The target was the bacterial acyl-CoA thioester hydrolase YbgC.

Target sequence: MLKHKTNIRVRYADTDQMHYAYYGKYPEYFEVGRTDMMRELNLTYKTIEENGFMMPVHSIYINYKNPAFYDELLEVESLVGKLPEVKVHIDHKIISAERNVLICEGYVDLVFVNRETKKVCRPPEFFLKVIRPFFNKDK

Starting binder sequence: MRKVVPVPIAEHLEDFLRGDTREVYRLIEREMREALKAFTEEEKKALIVRIDFSLLPLAIVIIPVREGEH

The two are predicted to dock like this:
Amino acid sequence: MLKHKTNIRVRYADTDQMHYAYYGKYPEYFEVGRTDMMRELNLTYKTIEENGFMMPVHSIYINYKNPAFYDELLEVESLVGKLPEVKVHIDHKIISAERNVLICEGYVDLVFVNRETKKVCRPPEFFLKVIRPFFNKDK
Amino acid sequence: MRKVVPVPIAEHLEDFLRGDTREVYRLIEREMREALKAFTEEEKKALIVRIDFSLLPLAIVIIPVREGEH
């Protein structure tokens, strides 16, 4: 499996008058986590575009459990549990390292789009070649 | 009770598809902040949010889940 952890500090600008992060910020926190994971693999949006593709978000699911507070240190976990076939499914958890509690969990589904045709396509080989080693223990 | 919140993202769709999510996420944040005013603090402890970017207009679905039900 492909797994990554990213630390985020809840900034004052992220919070409301009650000093906890707006629930609407969490898609952005997920994005930071998956972007950091992809950067470590040299699969940035820039690299994907240079190969003739785009990888937009198709859908997001978030199950909110506990608020995150101003200046709290969060761990954003990103997990690709299986080799993608059409959708790139990334499970996320956000955990407070300071309080040792689950803030939220969910997933993001992304799809590849061919940049010239503008049509959804399967993950291209340049992408699969990089991530396949994390899943293919049998071959 | 679930709440369905339309988000007009048409002006930013091309940037969003290219990976520039800033304006779309700002719109989502704004609309969620307004929509969550209809929920109690207890309901907010266990919310499910679904966002499907394949739909036009974009819709955010917010579903309160009772925390004490186990």

Binding was never measured, and all structures and outcomes here are computed predictions.

## Design 1: F53Y

In the starting binder, our first reference, loop residue F53 lay against target V57, H58 and I60 and shared a backbone hydrogen bond with H58. Introducing F53Y gave a large decline in predicted binding. The variant could not be placed reliably on the target. Tyrosine adds only a hydroxyl, which may have been costly to bury beside nonpolar side chains.

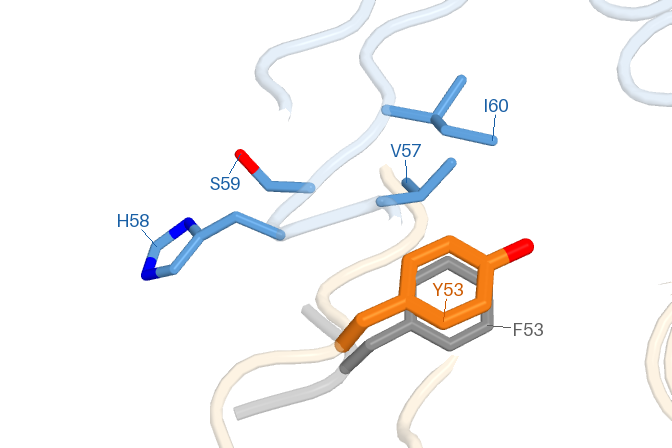
F53Y beside target V57, H58 and I60, with the old side chain in gray, the new one in orange and target residues in blue. These views use one predicted model apiece and draw its polar contacts as dashes; the text goes by what most predictions agree on, which may be fewer bonds.

## Design 2: Y25F

Y25, on binder helix 2, touched target P27, E28 and E31 and hydrogen-bonded to R34. Once Y25F was made, the binder was predicted to grip far more tightly, and it became the reference. F25 gave up the hydrogen bond, kept the other contacts and reached target I60. Without its hydroxyl, the ring probably settled better against this nonpolar surface.

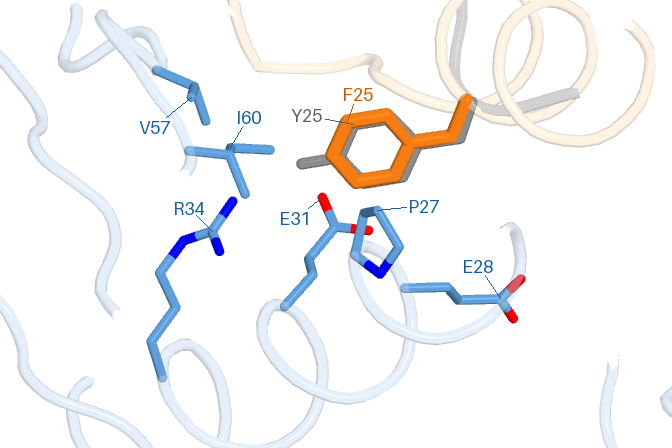
Y25F among target P27, E28, E31, R34 and I60.

## Design 3: R18Y, G19K and I48L

Binder R18, on helix 1, rested against target M54, loop residue G19 grazed target E31, and I48, on strand 2, met target Y61 and N63. Introducing the three changes sharply lowered predicted affinity. No dependable pose emerged. Losing glycine may have strained the loop, but its effect could not be separated from the others.

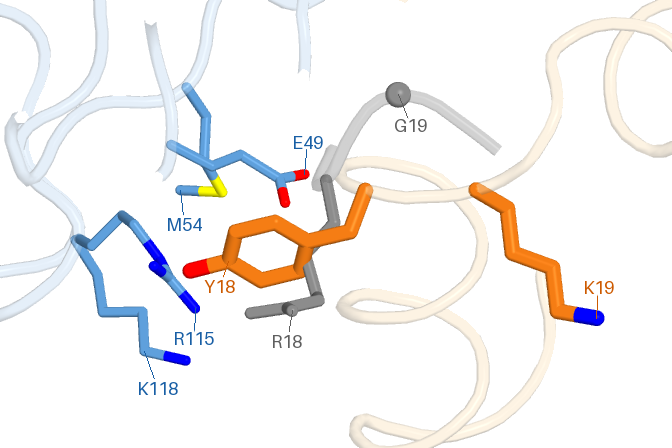
R18Y and G19K with target E49, M54, R115 and K118.

## Design 4: R18M, L36R and K45E

Binder R18 touched target M54, L36 on helix 2 met target Y23, and K45 on helix 3 brushed target Y64 and K65. In this variant, the modelled interaction was greatly weakened. The binder's position was uncertain. A charge replacing leucine against an aromatic ring was one possible cause.

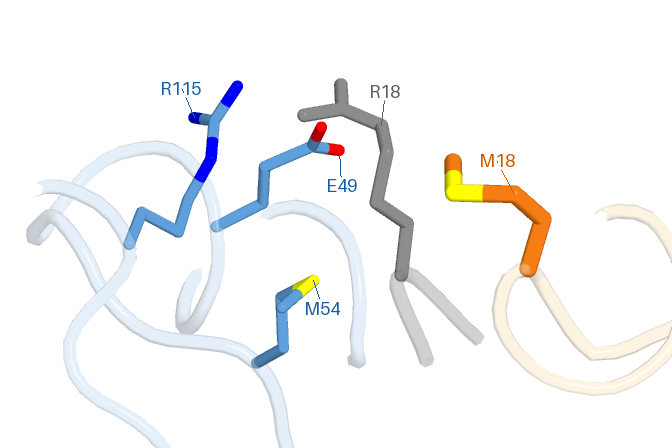
R18M near target E49, M54 and R115.

## Design 5: R18T

Here binder R18, the neighbour of target M54, was changed alone. Introducing R18T brought a steep decline in predicted binding. T18 touched target E49 instead, while binder I51 gained contact with target P27 and I60, and binder S54 left target H58. Arginine's reach and charge may have mattered, and threonine is also a poorer helix former.

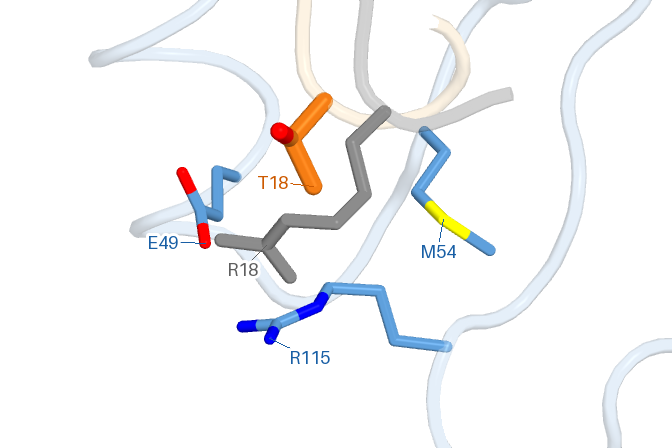
R18T near target E49, M54 and R115.

## Design 6: F16V, E29H and F53Q

Binder F16, on helix 1, touched target V57, and F53 covered target V57, H58 and I60. E29, on binder helix 2, met target G24 and formed a salt bridge with K25. Once all three were changed, the predicted grip was far looser than the reference's. No credible complex resulted. Removing two aromatic rings plausibly cost nonpolar packing, though no change was isolated.

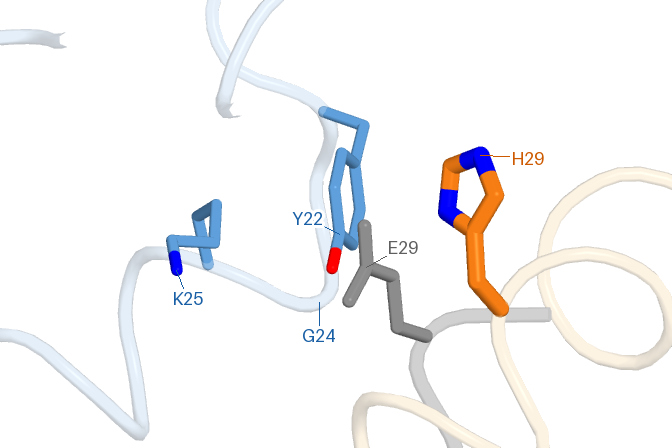
E29H beside target Y22, G24 and K25.

## Design 7: V49W

V49, on binder strand 2, paired its backbone with target I62 and leaned on Y64. Introducing V49W greatly lowered predicted affinity. W49 kept both interactions, and new ones appeared, including a salt bridge from binder E14 to target K118. However, binder L47 lost its packing against target Y64, suggesting that the bulky indole displaced a useful neighbour.

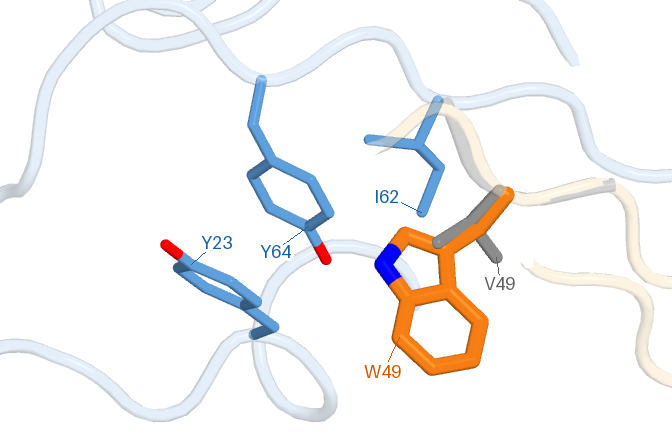
V49W with target Y23, I62 and Y64.

## Design 8: I48Y

Binder I48 lay across target Y61 and N63. In the I48Y variant, the computed interaction was much weakened. Y48 kept those partners, but losses elsewhere included the backbone hydrogen bond between binder K44 and target Y23. The larger ring may have shifted how the whole binder sat.

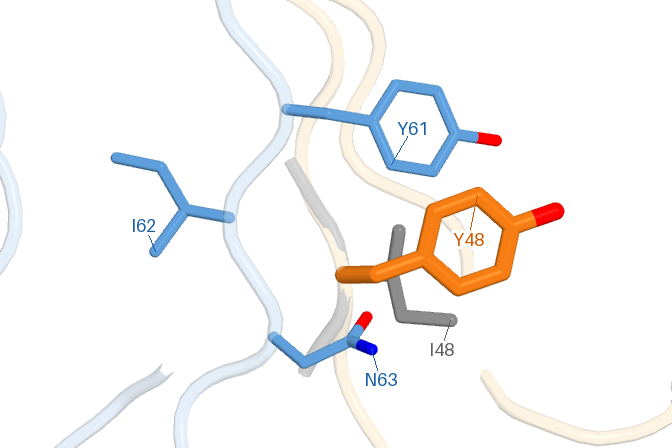
I48Y beside target Y61, I62 and N63.

## Design 9: E41Y

E41, on binder helix 3, only skimmed target Y20 in the reference. Introducing E41Y gave essentially no shift in predicted binding, and the change was not kept. Y41 was just as marginal a contact, probably too peripheral to matter. Binder R18 also left target M54, at no evident cost.

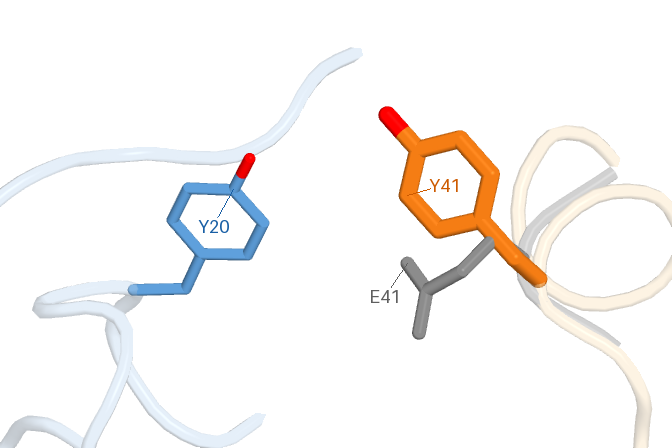
E41Y near target Y20.

## Design 10: M32H, K44G and I51L

M32, on binder helix 2, covered target Y23 and G24, while binder K44 and I51 made backbone hydrogen bonds to target Y23 and I60, respectively. With these changes made, the binder was expected to hold far more loosely. It had no trustworthy placement. Polar histidine could have spoiled the packing, or glycine could have loosened helix 3, but neither was tested alone.

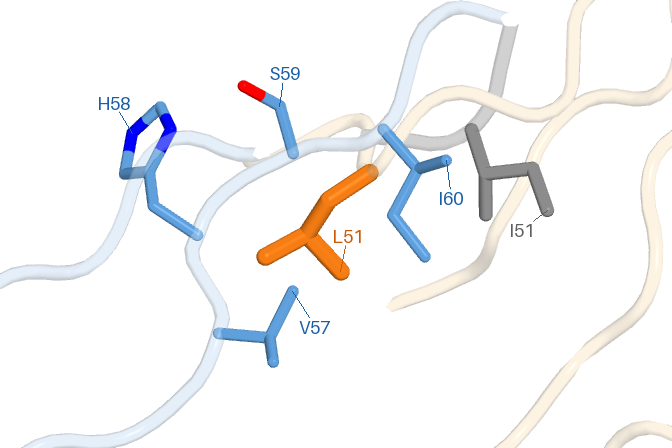
I51L, overlaid on the reference pose, with target V57, H58, S59 and I60.

## Design 11: L17Y, K44M and V49W

L17, on binder helix 1, touched target P56, K44 bonded to target Y23, and V49 engaged target I62 and Y64. Introducing these changes lowered predicted affinity by a wide margin. The pose was unresolved. V49W had already fared badly alone, so little could be learned about the other two.

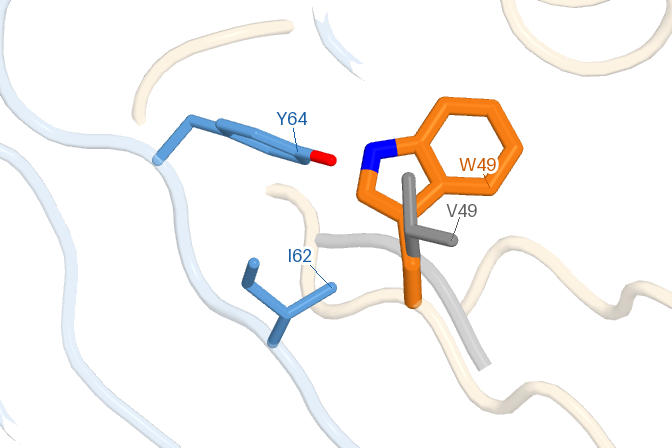
V49W beside target I62 and Y64.

## Design 12: F16Y

Binder F16 rested on target V57. In the F16Y variant, the predicted interaction was severely weakened. Y16 moved its packing to target P56 and hydrogen-bonded to the backbone of V57, while binder R18 left target M54. The new bond apparently did not repay the cost of moving the ring and stripping water from its hydroxyl.

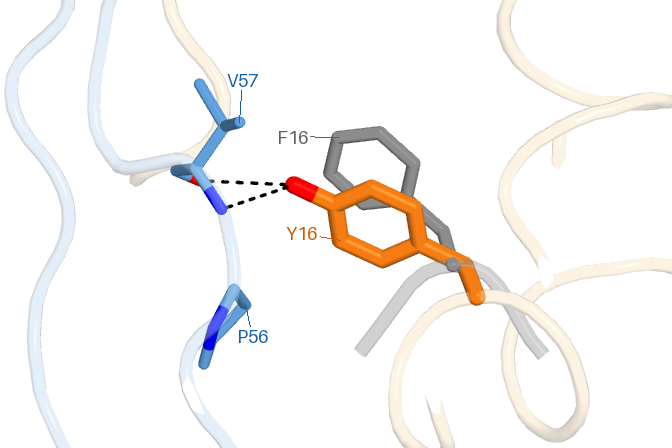
F16Y with target P56 and V57.

## Design 13: E29D

Binder E29 touched target G24 and K25, forming a salt bridge with the latter. Introducing E29D gave an improvement in predicted binding, and this design, still carrying Y25F, became the reference. The shorter D29 touched only G24, and binder R33 now sat near the like-charged target K25. Some packing was lost elsewhere too, so the contacts did not explain the gain.

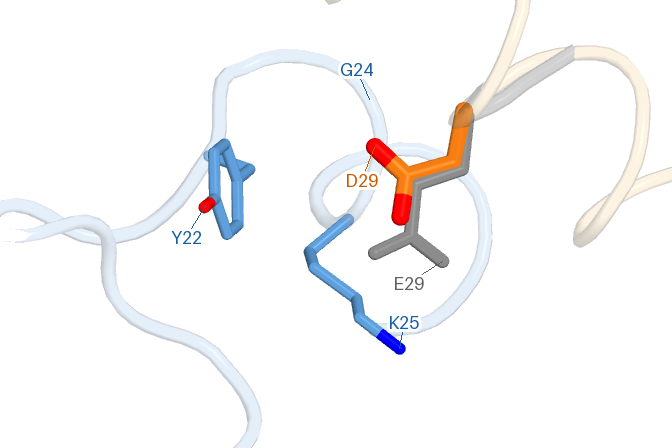
E29D beside target Y22, G24 and K25.

## Design 14: L58Q

L58, on binder strand 3, had no consistent contact with the target. Once L58Q was made, the modelled grip was about as tight as the reference's, and leucine was retained. Q58 also stayed clear of the target, which probably explained the tolerance.

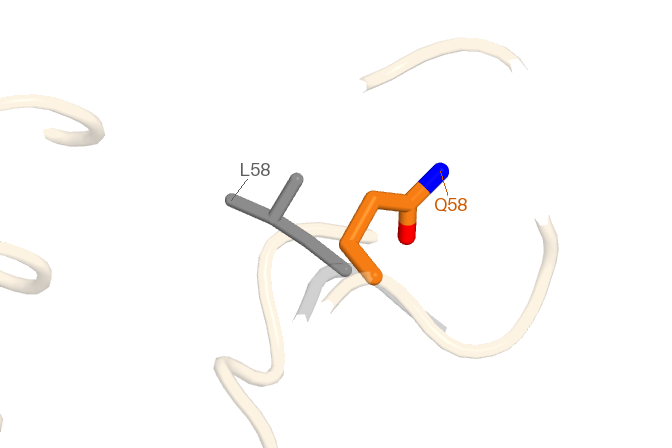
L58Q, with no target residue close enough to show.

## Design 15: K3E, E43D and P64E

Binder K3 on strand 1, E43 on helix 3 and P64 on strand 3 all lacked lasting target contacts. Introducing the three changes raised predicted affinity, and all were carried into the new reference. None engaged the target steadily, but binder K44, L47 and I51 gained packing against target Y23, Y64 and I60, respectively, while binder S54 eased away from target H58. The benefit was presumably indirect, through fold or overall charge, and could not be assigned to one change.

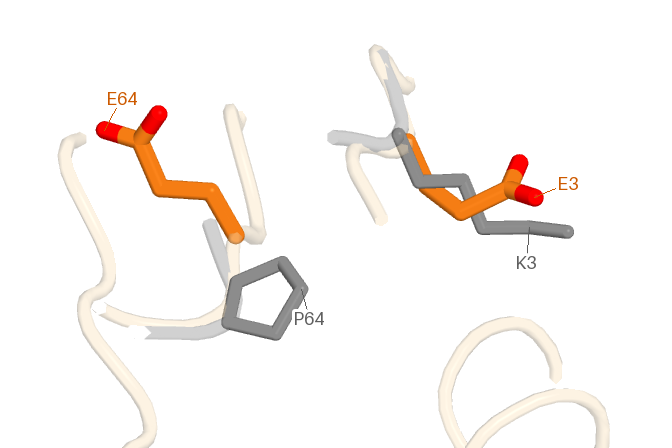
K3E and P64E, with no target residue close enough to show.

## Design 16: L47P, F53Y and S54T

L47, on binder strand 2, touched target Y23 and Y64 and paired backbones with Y64. Binder F53 covered target V57, H58 and I60, and binder S54 grazed H58. In this variant, the predicted interaction was greatly weakened. P47 and Y53 kept their partners and T54 met H58, but binder L17, T21 and K44 lost packing, and binder R18 approached the like-charged target R115. F53Y had been unfavorable alone, and proline may also have distorted the strand.

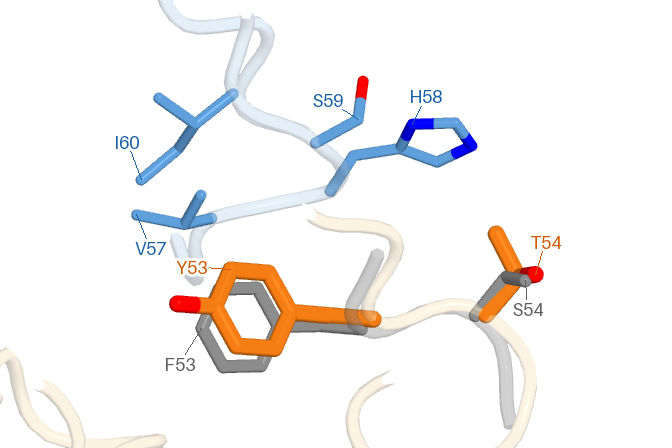
F53Y and S54T with target V57, H58, S59 and I60.

## Design 17: L47K

This time binder L47, lying against target Y23 and Y64, was changed alone. Introducing L47K produced a large decline in predicted binding. K47 still touched both tyrosines but lost the backbone bond to Y64. Binder K44 also let go of target Y23, and binder T21 lost packing against target E31. A charged side chain probably sat poorly by these rings and unsettled the strand pairing.

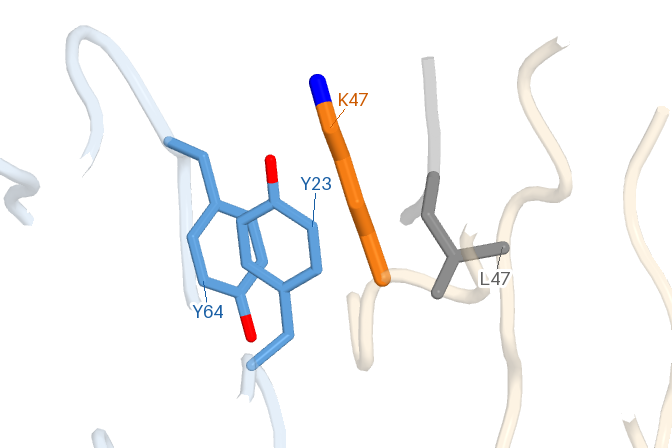
L47K with target Y23 and Y64, the reference binder overlaid on the new pose.

## Design 18: R33V, R50E and I51E

R33, on binder helix 2, touched target Y22 near K25. On binder strand 2, R50 met target Y61, and I51 both packed and paired backbones with target I60. Once these changes were made, the predicted grip was far looser. No reliable arrangement was found. A carboxylate against nonpolar I60 was a plausible culprit, though the other changes could have contributed.

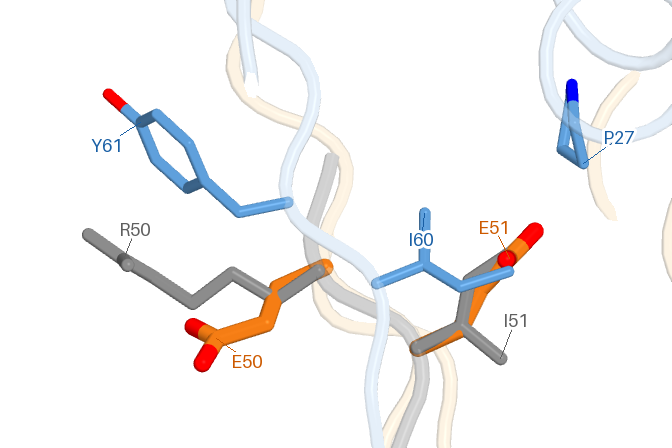
R50E and I51E, overlaid on the reference pose, with target P27, I60 and Y61.

## What the predictions favored

The best overall was design 15, which carried K3E, Y25F, E29D, E43D and P64E and was predicted to bind far better than the start.

Final binder sequence: MREVVPVPIAEHLEDFLRGDTREVFRLIDREMREALKAFTEEDKKALIVRIDFSLLPLAIVIIEVREGEH

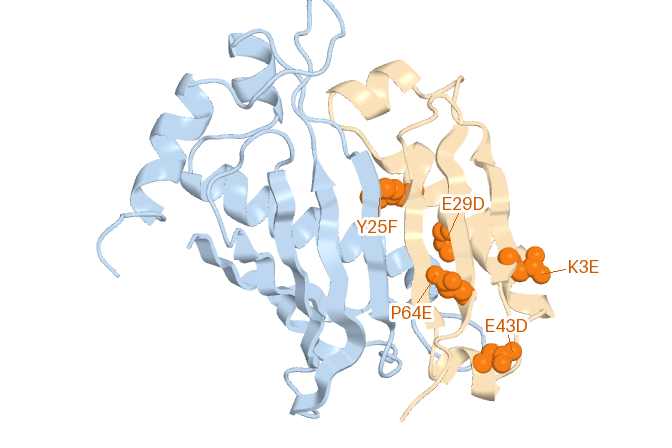
The final complex, with the target in pale blue, the binder in pale orange and side chains that differ from the start as orange spheres.

In this confidently modelled interface, binder L47, V49, I51 and F53 paired their backbones with target Y64, I62, I60 and H58, extending a target sheet. The predictions favored medium-sized aliphatic side chains at binder positions 47 to 49, probably also at 51, and phenylalanine at 53.

The helices supplied most of the remaining contacts. The clearest gain came from phenylalanine at binder position 25, reaching target I60. Phenylalanine was also preferred at 16, aspartate at 29, and arginine at 18, where it finally formed a salt bridge with target E49. Binder L17 met target M54 and P56, T21 hydrogen-bonded to target E31, and M32, L36 and K44 gathered around target Y23, though none of these was varied alone.

The predictions argued against adding hydroxyls to the rings at binder positions 16, 25 and 53, placing large aromatics at 48 or 49, or putting lysine at 47. Positions 41 and 58 tolerated the changes tried. Overall, they favored intact strand pairing surrounded by closely fitted nonpolar side chains.